# Substitutions in a minibinder against CcmA

The target is the cell shape determination protein CcmA from a Halobacteriovoraceae bacterium.

Target sequence: MKESDFKSLNFTLLGKNSEYEGDLRISGDTVVNCRVKGTLTILDGAKLTLEREAFVEGSIYCQDIEIFGEVKGSISASGSMTVRASGRVSGIINAQNLSVYPGALLNIEGKAQDQTVS

Starting binder sequence: GKKKKKIFERKDILKFGKATIYVDVERYKDDDGDLSVPLNLQIEDKNGDVDYVELNFDEDDPDILNIYIHSKGKRYVRPINLKQ

Folding the sequences together gives this model.
């Protein structure tokens, strides 16, 4: 294990004023602050943060997610989902826990299937 | 079955201190018998009475949506019955 090697960083930032379209598979903690269209998969139980200028349209797969920006589509979080004051979420949601801060707007949908029972 | 038919709508206004939580819950059933539960949630809280709200379907009754209000280290439950 070379986790003490400071040259081996496992962190990703998708900065503001950029656009991305496609299928992303990312290992490590990830911050998105731009527009993404497609599928975003965060591997290895890392945390996903969508900053205030993030706009994700499509599908998100992750463990834990914190949302300050906007999501349209689906989120499959195997852990917790937190929607902060500026967050806007619409679509189909699966999460173990859903936490919502004042100011957030949620327009979400769940289905009565085995997937909705943890 | 490709059409969804609304079978239930409930608009709740939950008061907690000076905060107001607006909850609009609907249930739809398609021709195949599948159910979906659209939810709109907004929290108006100018005085900071609510730290955050947690939502979970009840562990014992999947037709109950529990709204947990977290305030100053305490947790308060407000159940919504989706079977009406």
């Amino acid at each position: 294990m070379k986790e003490s090697d400071f040259k081996s960083l496992n962190f990703t930032l998708l900065g503001k004023n950029s656009e991305y379209e496609g299928d992303l598979r990312i290992s490590g903690d990830t911050v998105v602050n731009c527009r993404v269209k497609g599928t975003l998969t965060i591997l290895d139980g890392a945390k996903l943060t969508l900053e205030r200028e993030a706009f994700v349209e499509g599908s998100i797969y992750c463990q834990d997610i914190e949302i300050f920006g906007e999501v349209k589509g689906s989120i499959s979080a195997s852990g917790s989902m937190t929607v902060r004051a500026s967050g806007r979420v619409s679509g189909i949601i699966n999460a173990q826990n859903l936490s919502v801060y004042p100011g957030a707007l949620l327009n979400i949908e769940g289905k009565a299937q085995d997937q909705t029972v943890s | 079955g490709k059409k969804k038919k609304k079978i239930f709508e409930r608009k709740d206004i939950l008061k907690f201190g000076k905060a107001t939580i607006y909850v609009d819950v609907e249930r739809y059933k398609d021709d195949d018998g599948d159910l979906s539960v659209p939810l709109n949630l907004q929290i108006e809280d100018k005085n900071g009475d609510v730290d955050y709200v947690e939502l979970n379907f009840d562990e014992d009754d999947p037709d109950i949506l529990n709204i947990y209000i977290h305030s100053k280290g305490k947790r308060y439950v407000r159940p919504i019955n989706l079977k009406q």

All structures and effects on binding described here are computed predictions, not measurements.

## L35→M

Q: What does L35→M, in the binder's third strand, do to predicted affinity?

A: Predicted affinity is essentially unchanged. Leucine rests against the target's loop residue A112 and forms a backbone hydrogen bond with it, whereas methionine only grazes target K111 and A112. That contact therefore seems dispensable. The starting design remains the best design so far.

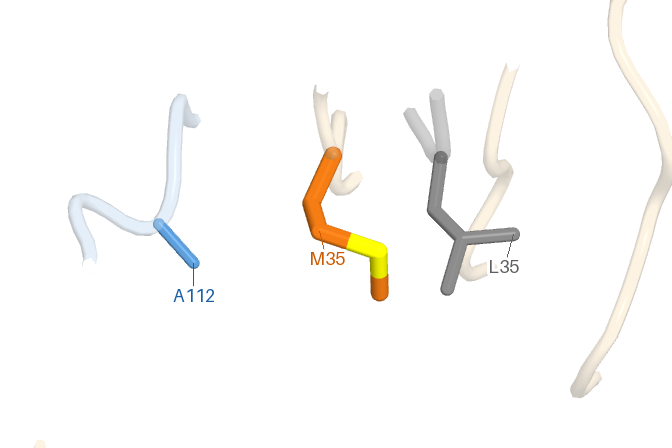
L35→M beside target A112, with the old side chain in gray, the new one in orange and target residues in blue. Here and below, any dashes link polar atoms that lie close in one sampled model; the description keeps to bonds found in a majority of the models.

## L39→V + I43→L

Q: How does the binder fare with L39→V + I43→L, both in the third strand?

A: Predicted affinity falls, and the pair is dropped. L39 originally lies against target I108 and bonds to its backbone, while I43 covers target V100 and P102. The mutant cannot be placed reliably, so its contacts are unknown. Both substitutions are hydrophobic, which suggests that shape matters, but their effects are not separated.

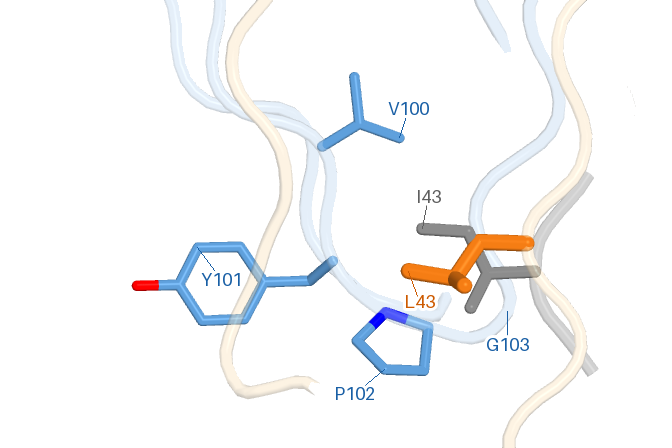
I43→L with target V100, Y101, P102 and G103.

## V37→A + I43→F + L55→E

Q: What follows from V37→A + I43→F + L55→E, across the third and fourth strands?

A: Predicted affinity decreases sharply, and the mutant is discarded. V37 and L55 originally pair through their backbones with target G110 and L98, and I43 sits on target V100 and P102. No dependable complex emerges. Alanine's weaker strand preference, phenylalanine's bulk or a charge near the hydrophobic L98 could each contribute.

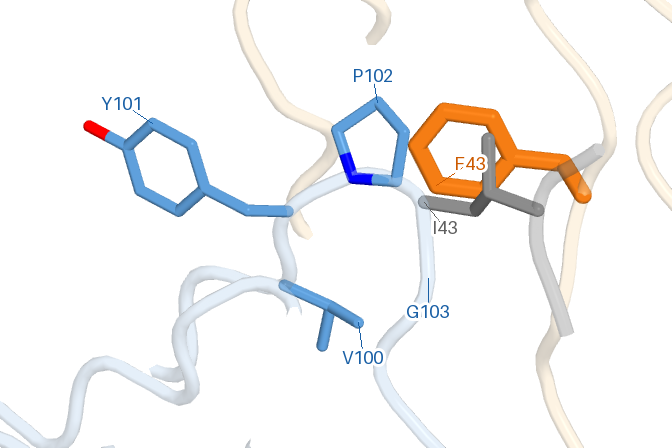
I43→F with target V100, Y101, P102 and G103.

## L41→E

Q: What is the effect of L41→E, which puts an acid in the third strand?

A: It is predicted to be harmless, though no improvement, and is not kept. Like leucine, glutamate lies against target V100, presumably using its methylene groups. It adds a backbone hydrogen bond to target L106, while binder P38 and N56 gain contact with target E109 and N97. These additions may offset the cost of a charge beside valine.

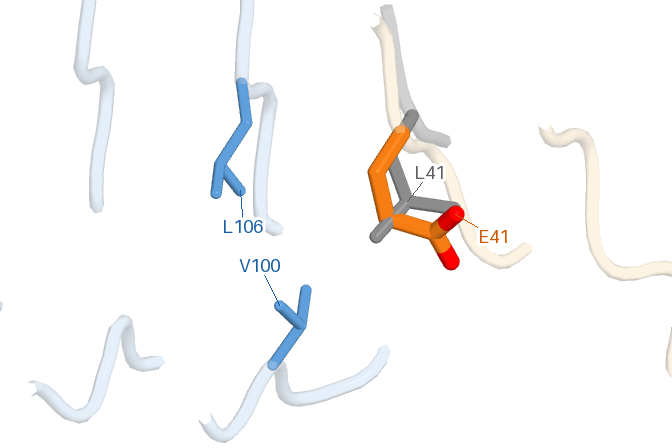
L41→E with target V100 and L106.

## V50→F

Q: How does V50→F, in the loop between the third and fourth strands, compare with the best design so far?

A: The mutant is a poorer predicted binder, so valine stays. V50 nestles against target P102, whereas the phenylalanine version has no trustworthy placement. Aromatic rings often stack well on proline, but this spot may have room only for something compact.

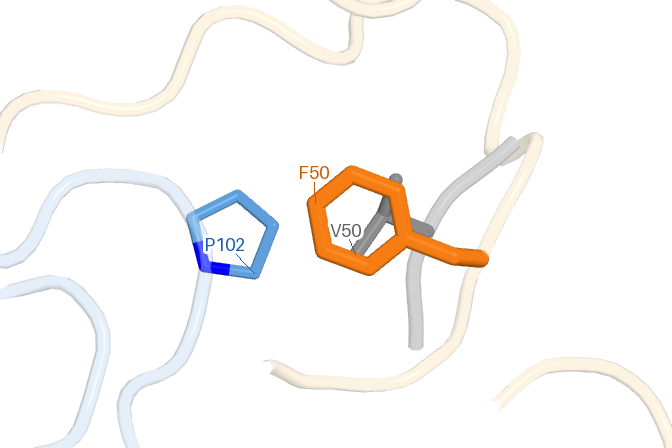
V50→F with target P102.

## Q42→M + V50→T + V53→M

Q: What happens with Q42→M + V50→T + V53→M?

A: Predicted affinity decreases, and none is retained. Originally Q42 leans on target L105, V50 touches target P102, and V53 in the fourth strand bonds to the backbone of target V100. The mutant's position is uncertain. Threonine brings a hydroxyl to a nonpolar contact, and methionine lacks valine's strand-favoring branch, but no single cause can be assigned.

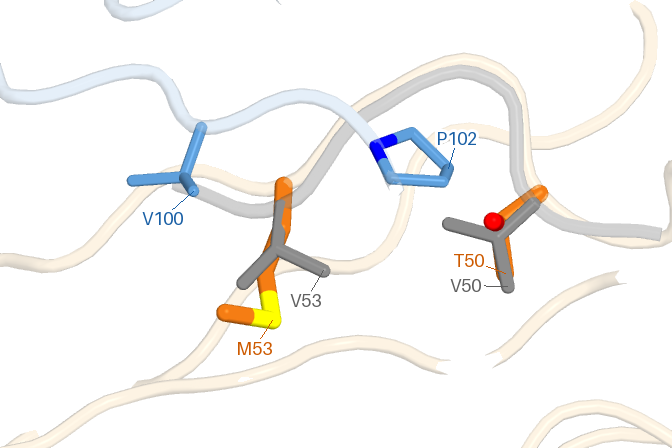
V53→M and V50→T with target V100 and P102.

## L41→R

Q: What does a positive charge, introduced by L41→R, do?

A: It is predicted to be harmful, and leucine stays. The original contact with target V100 cannot be confirmed, because the complex is no longer modelled with confidence. Since glutamate is tolerated here, simply being charged is not the explanation. Arginine's length or the sign of its charge may suit the site poorly.

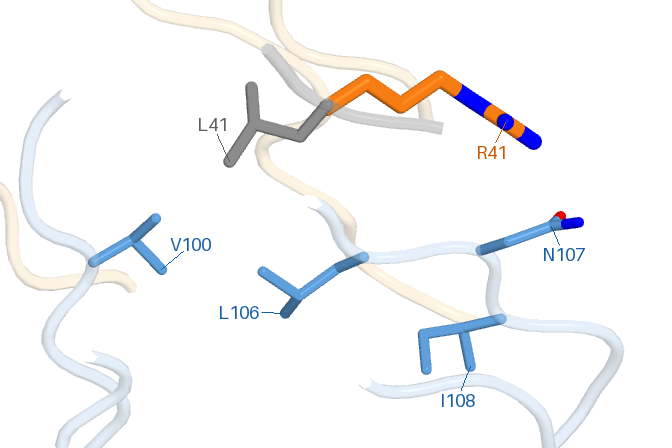
L41→R with target V100, L106, N107 and I108.

## S36→E

Q: How does S36→E, in the third strand, affect predicted binding?

A: Predicted affinity falls, so the substitution is rejected. The small serine fits against target E109 and hydrogen-bonds to it. The mutant has no reliable bound arrangement, but a larger side chain could crowd this spot, and a second carboxylate would probably repel E109.

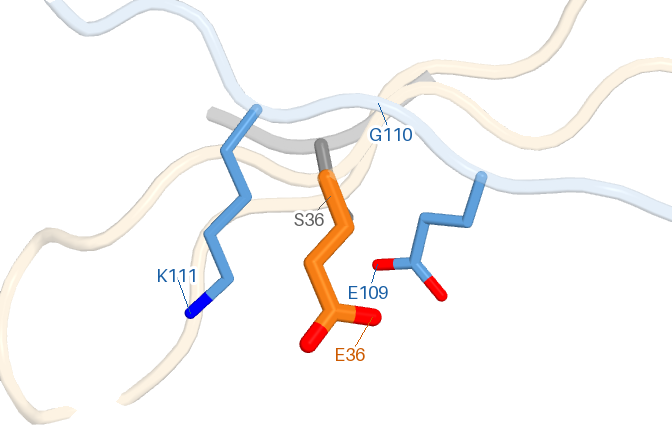
S36→E, with the mutant laid onto the earlier design's pose, beside target E109, G110 and K111.

## Q42→E + L55→I

Q: What comes of Q42→E + L55→I?

A: Predicted affinity holds about level, and the starting design remains the best design so far. Glutamine rests on target L105, which glutamate scarcely reaches. Isoleucine keeps leucine's backbone hydrogen bond to target L98 and also presses against that residue. A small loss and a small gain may cancel, or both may matter little.

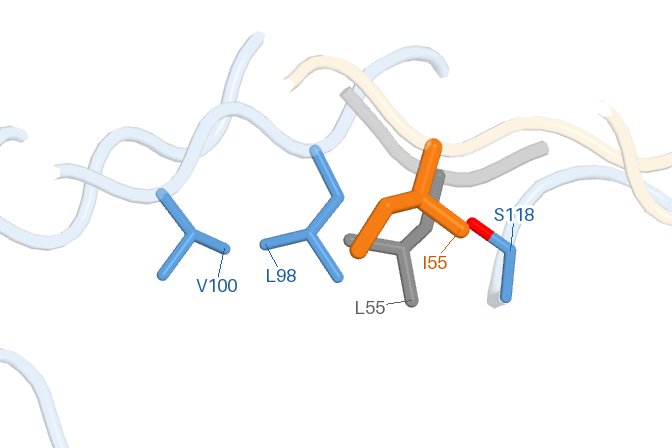
L55→I with target L98, V100 and S118.

## L35→V + I43→M + Y52→F

Q: How do the substitutions L35→V + I43→M + Y52→F perform together?

A: They make a poorer predicted binder and are set aside. In the starting design, L35 meets target A112, I43 meets target V100 and P102, and Y52 in the fourth strand lies across target S99 and Y101. The new contacts cannot be read with confidence. Another mutant lacking I43 has done badly, which hints at its importance, although losing the tyrosine hydroxyl or branching position 35 could also matter.

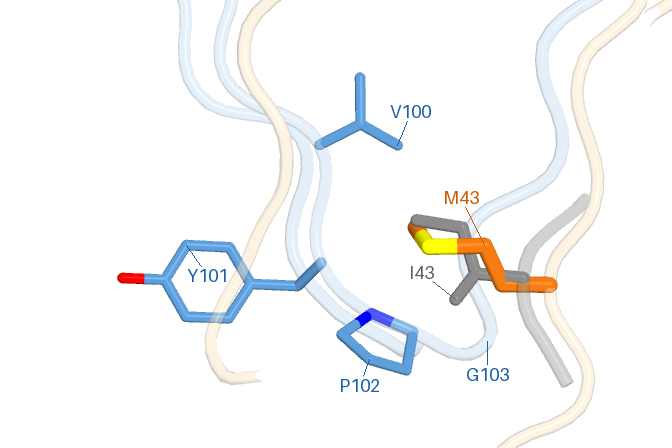
I43→M with target V100, Y101, P102 and G103.

## V37→P + L41→E + Y52→N

Q: What is the result of V37→P + L41→E + Y52→N?

A: Predicted affinity decreases, and the mutant is dropped. No convincing complex replaces the original, in which V37 pairs with target G110, L41 touches target V100, and Y52 covers target S99 and Y101. L41→E alone is tolerated, so suspicion falls on the others: proline lacks the backbone NH used in strand pairing, and asparagine offers much less surface than tyrosine.

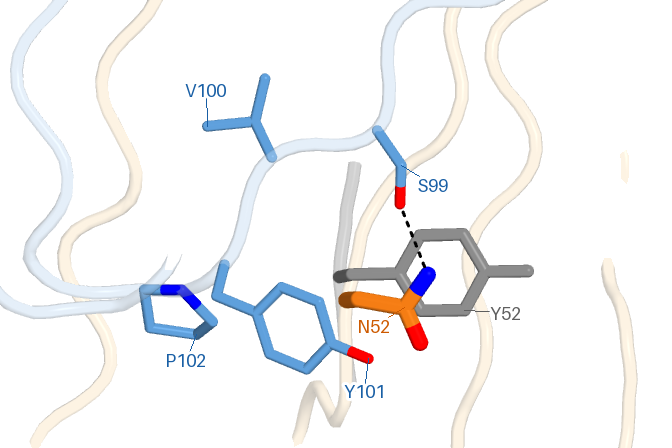
Y52→N with target S99, V100, Y101 and P102.

## K4→R + L41→F

Q: What happens when K4→R, in the first strand, accompanies L41→F?

A: Predicted affinity rises, and this mutant becomes the best design so far. Lysine forms a salt bridge with target E109, while arginine only brushes it in this model. Phenylalanine keeps the contact with target V100 and adds a backbone hydrogen bond to target L106. That bond also appears with L41→E without benefit, so the ring's larger hydrophobic surface is a more plausible contributor. Neither substitution is tested alone, however.

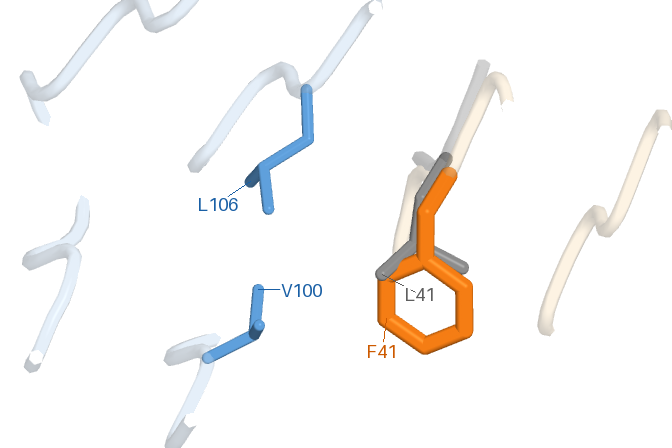
L41→F with target V100 and L106.

## V53→M

Q: With R4 and F41 in place, what does V53→M do on its own?

A: Predicted affinity falls steeply, so valine is retained. V53 makes a backbone hydrogen bond with target V100, and the mutant cannot be positioned with any certainty. Methionine has the same backbone groups, so valine's compact, branched side chain probably helps hold the strand in shape for pairing. This may also account for the earlier loss with Q42→M + V50→T + V53→M.

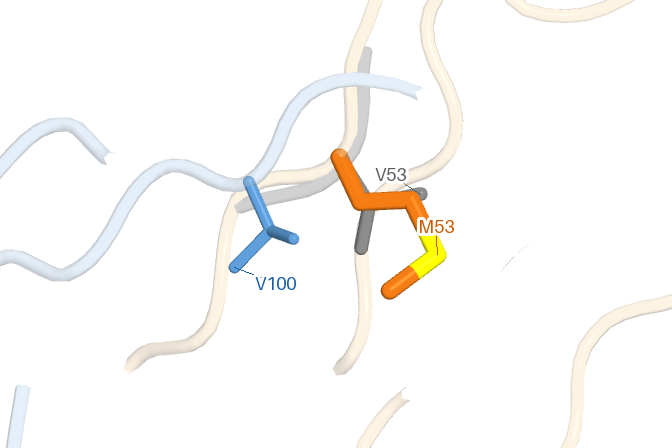
V53→M with target V100.

## K29→V + L35→H + E59→K

Q: How does K29→V + L35→H + E59→K compare with the best design so far?

A: It is a better predicted binder, and all three substitutions are carried forward. Position 29 in the second strand and position 59 in a loop have no stable contact with the target, before or after. L35 by now only skims target G110, K111 and A112, and histidine similarly skims target K111, A112 and Q115. The contacts do not explain the gain.

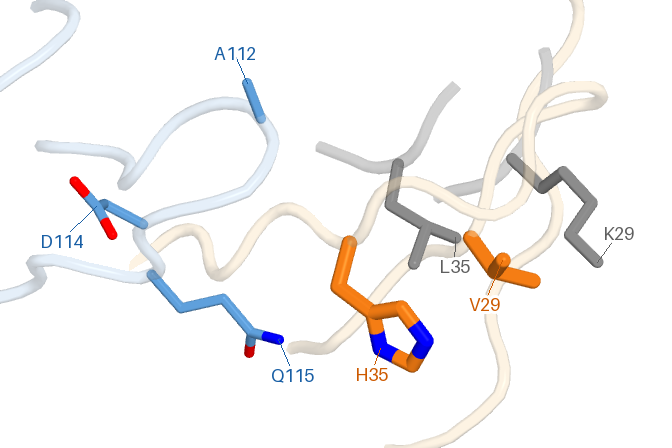
L35→H and K29→V with target A112, D114 and Q115.

## S36→L + L55→F

Q: What do the larger side chains of S36→L + L55→F bring?

A: Predicted affinity decreases greatly, and the pair is rejected. Serine touches target E109, and leucine extends this to target K111. Phenylalanine preserves leucine's backbone bond and packing with target L98 and also reaches target V100, while binder E54 gains contact with target N97. However, binder I43 loses a backbone hydrogen bond to target G103. The added bulk may disturb the strand pairing, though either substitution could be responsible.

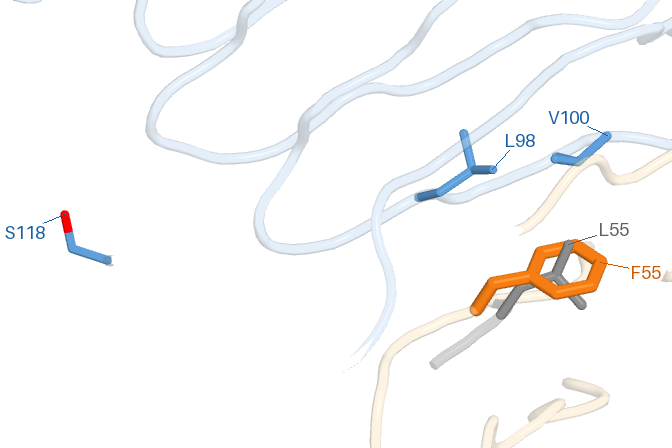
L55→F with target L98, V100 and S118.

## L39→V

Q: What is the effect of L39→V by itself?

A: It is predicted to be harmless but brings no gain, so leucine stays. Valine keeps the backbone hydrogen bond with target I108 while giving up leucine's packing against it. The backbone bond seems to be the more important part. This points toward I43→L in the earlier L39→V + I43→L mutant, although the rest of the binder now differs.

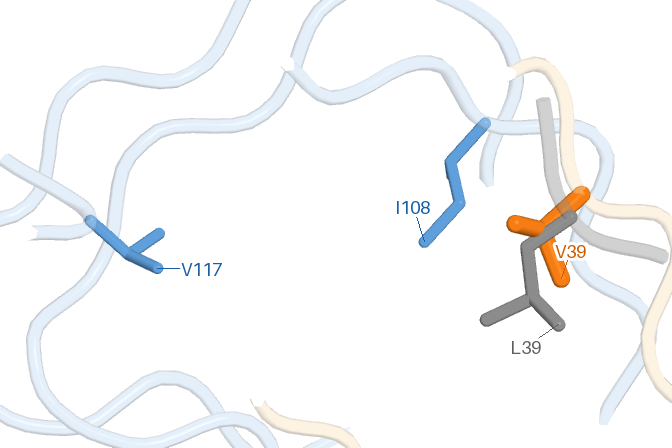
L39→V with target I108 and V117.

## I13→G

Q: What does removing a first-strand side chain through I13→G do?

A: Predicted affinity increases, making this the best design so far. Neither isoleucine nor glycine is in lasting contact with the target, so the interface offers no explanation. Glycine's flexibility might let the binder's own fold settle differently, but that is conjecture.

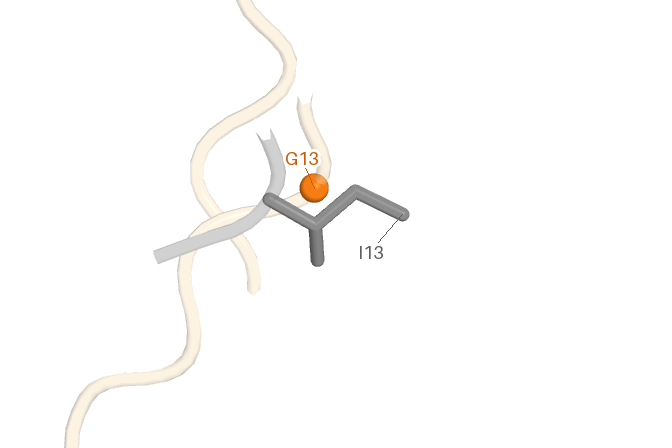
I13→G, with no target residue close enough to be drawn.

## N56→D

Q: How does the design respond to N56→D in the fourth strand?

A: The substitution is predicted to be harmful and is not adopted. Asparagine lightly touches target Q96 and N97, whereas aspartate has no persistent target contact. The two are similar in size, so the added negative charge or the loss of the amide's hydrogen-bond donor may be the cause.

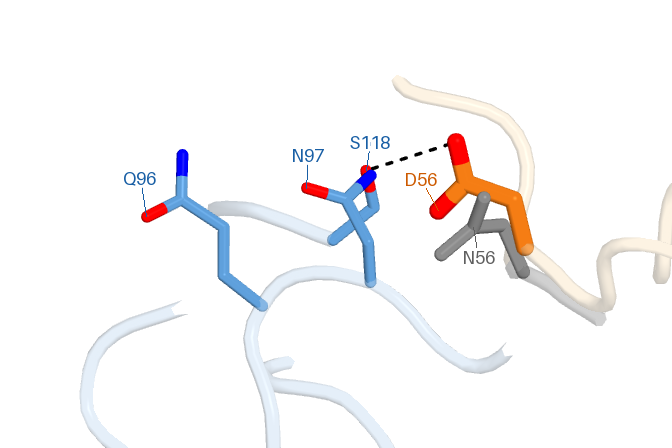
N56→D with target Q96, N97 and S118.

## R10→E + K46→D + V50→I

Q: What is the outcome of R10→E + K46→D + V50→I?

A: Predicted affinity falls sharply, and the best design so far stands. Position 10 in the first strand and position 46 in a loop stay clear of steady target contact, and isoleucine rests on target P102 just as valine does. The contacts leave the loss unexplained. Two charge reversals could unsettle the binder or disfavor the target's acidic groups, and a cost from the larger isoleucine cannot be excluded.

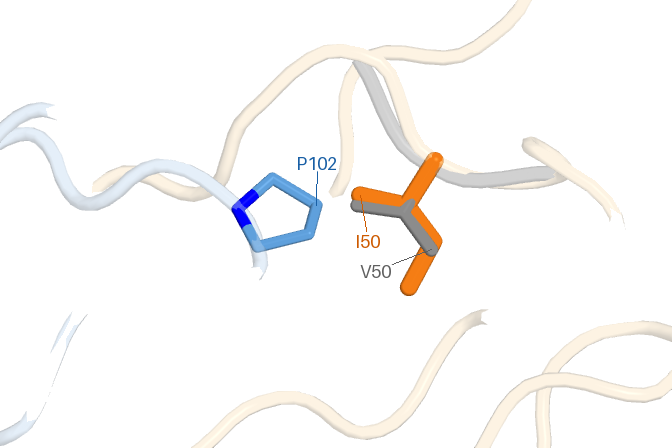
V50→I with target P102.

## What the target wants from a binder

The best design overall carries K4→R + I13→G + K29→V + L35→H + L41→F + E59→K. It is a far better predicted binder than the starting design, and its interface is modelled with confidence.

Final binder sequence: GKKRKKIFERKDGLKFGKATIYVDVERYVDDDGDHSVPLNFQIEDKNGDVDYVELNFDKDDPDILNIYIHSKGKRYVRPINLKQ

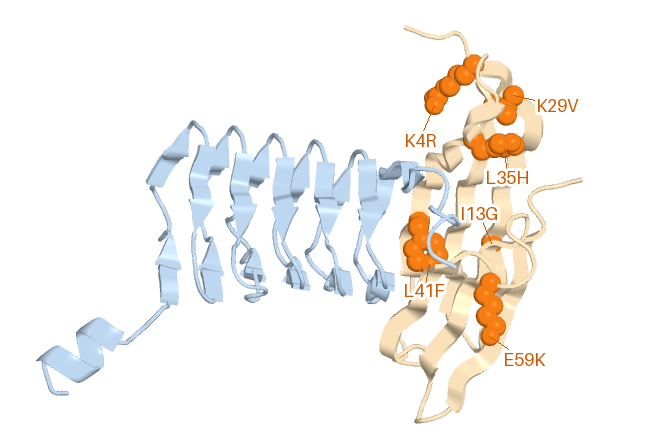
The whole final complex, with the target in pale blue, the binder in pale orange and the side chains that differ from the start as orange spheres.

The predictions favor a binder that pairs its strands with the target's backbone from L98 to G110. In the third strand, binder V37, L39, F41 and I43 hydrogen-bond to target G110, I108, L106 and G103, respectively. In the fourth, binder V53 and L55 bond to target V100 and L98. Strand-friendly side chains suit these positions, with the clearest case for valine at 53 and room for either leucine or valine at 39.

Around target V100 and P102, the predictions favor closely fitted hydrophobic groups: phenylalanine at binder position 41, isoleucine at 43 and a compact valine at 50. Binder Y52 provides a broad surface over target S99 and Y101. The evidence for I43 and Y52 comes only from combined substitutions. Target E109 is best met by a small polar residue at binder position 36 and a positive one at 4, where arginine does form a salt bridge in the final model. A neutral amide is preferred to an acid at 56, while position 35 appears permissive.

The substitutions to avoid, according to the predictions, are S36→E, L41→R, V50→F, V53→M and N56→D. Proline within the paired strands, added bulk at 36 and 55 together, and acids in place of R10 and K46 are also suspect. Extra contacts do not guarantee higher predicted affinity, and positions away from the target, such as 13, can raise it for reasons the contacts do not reveal.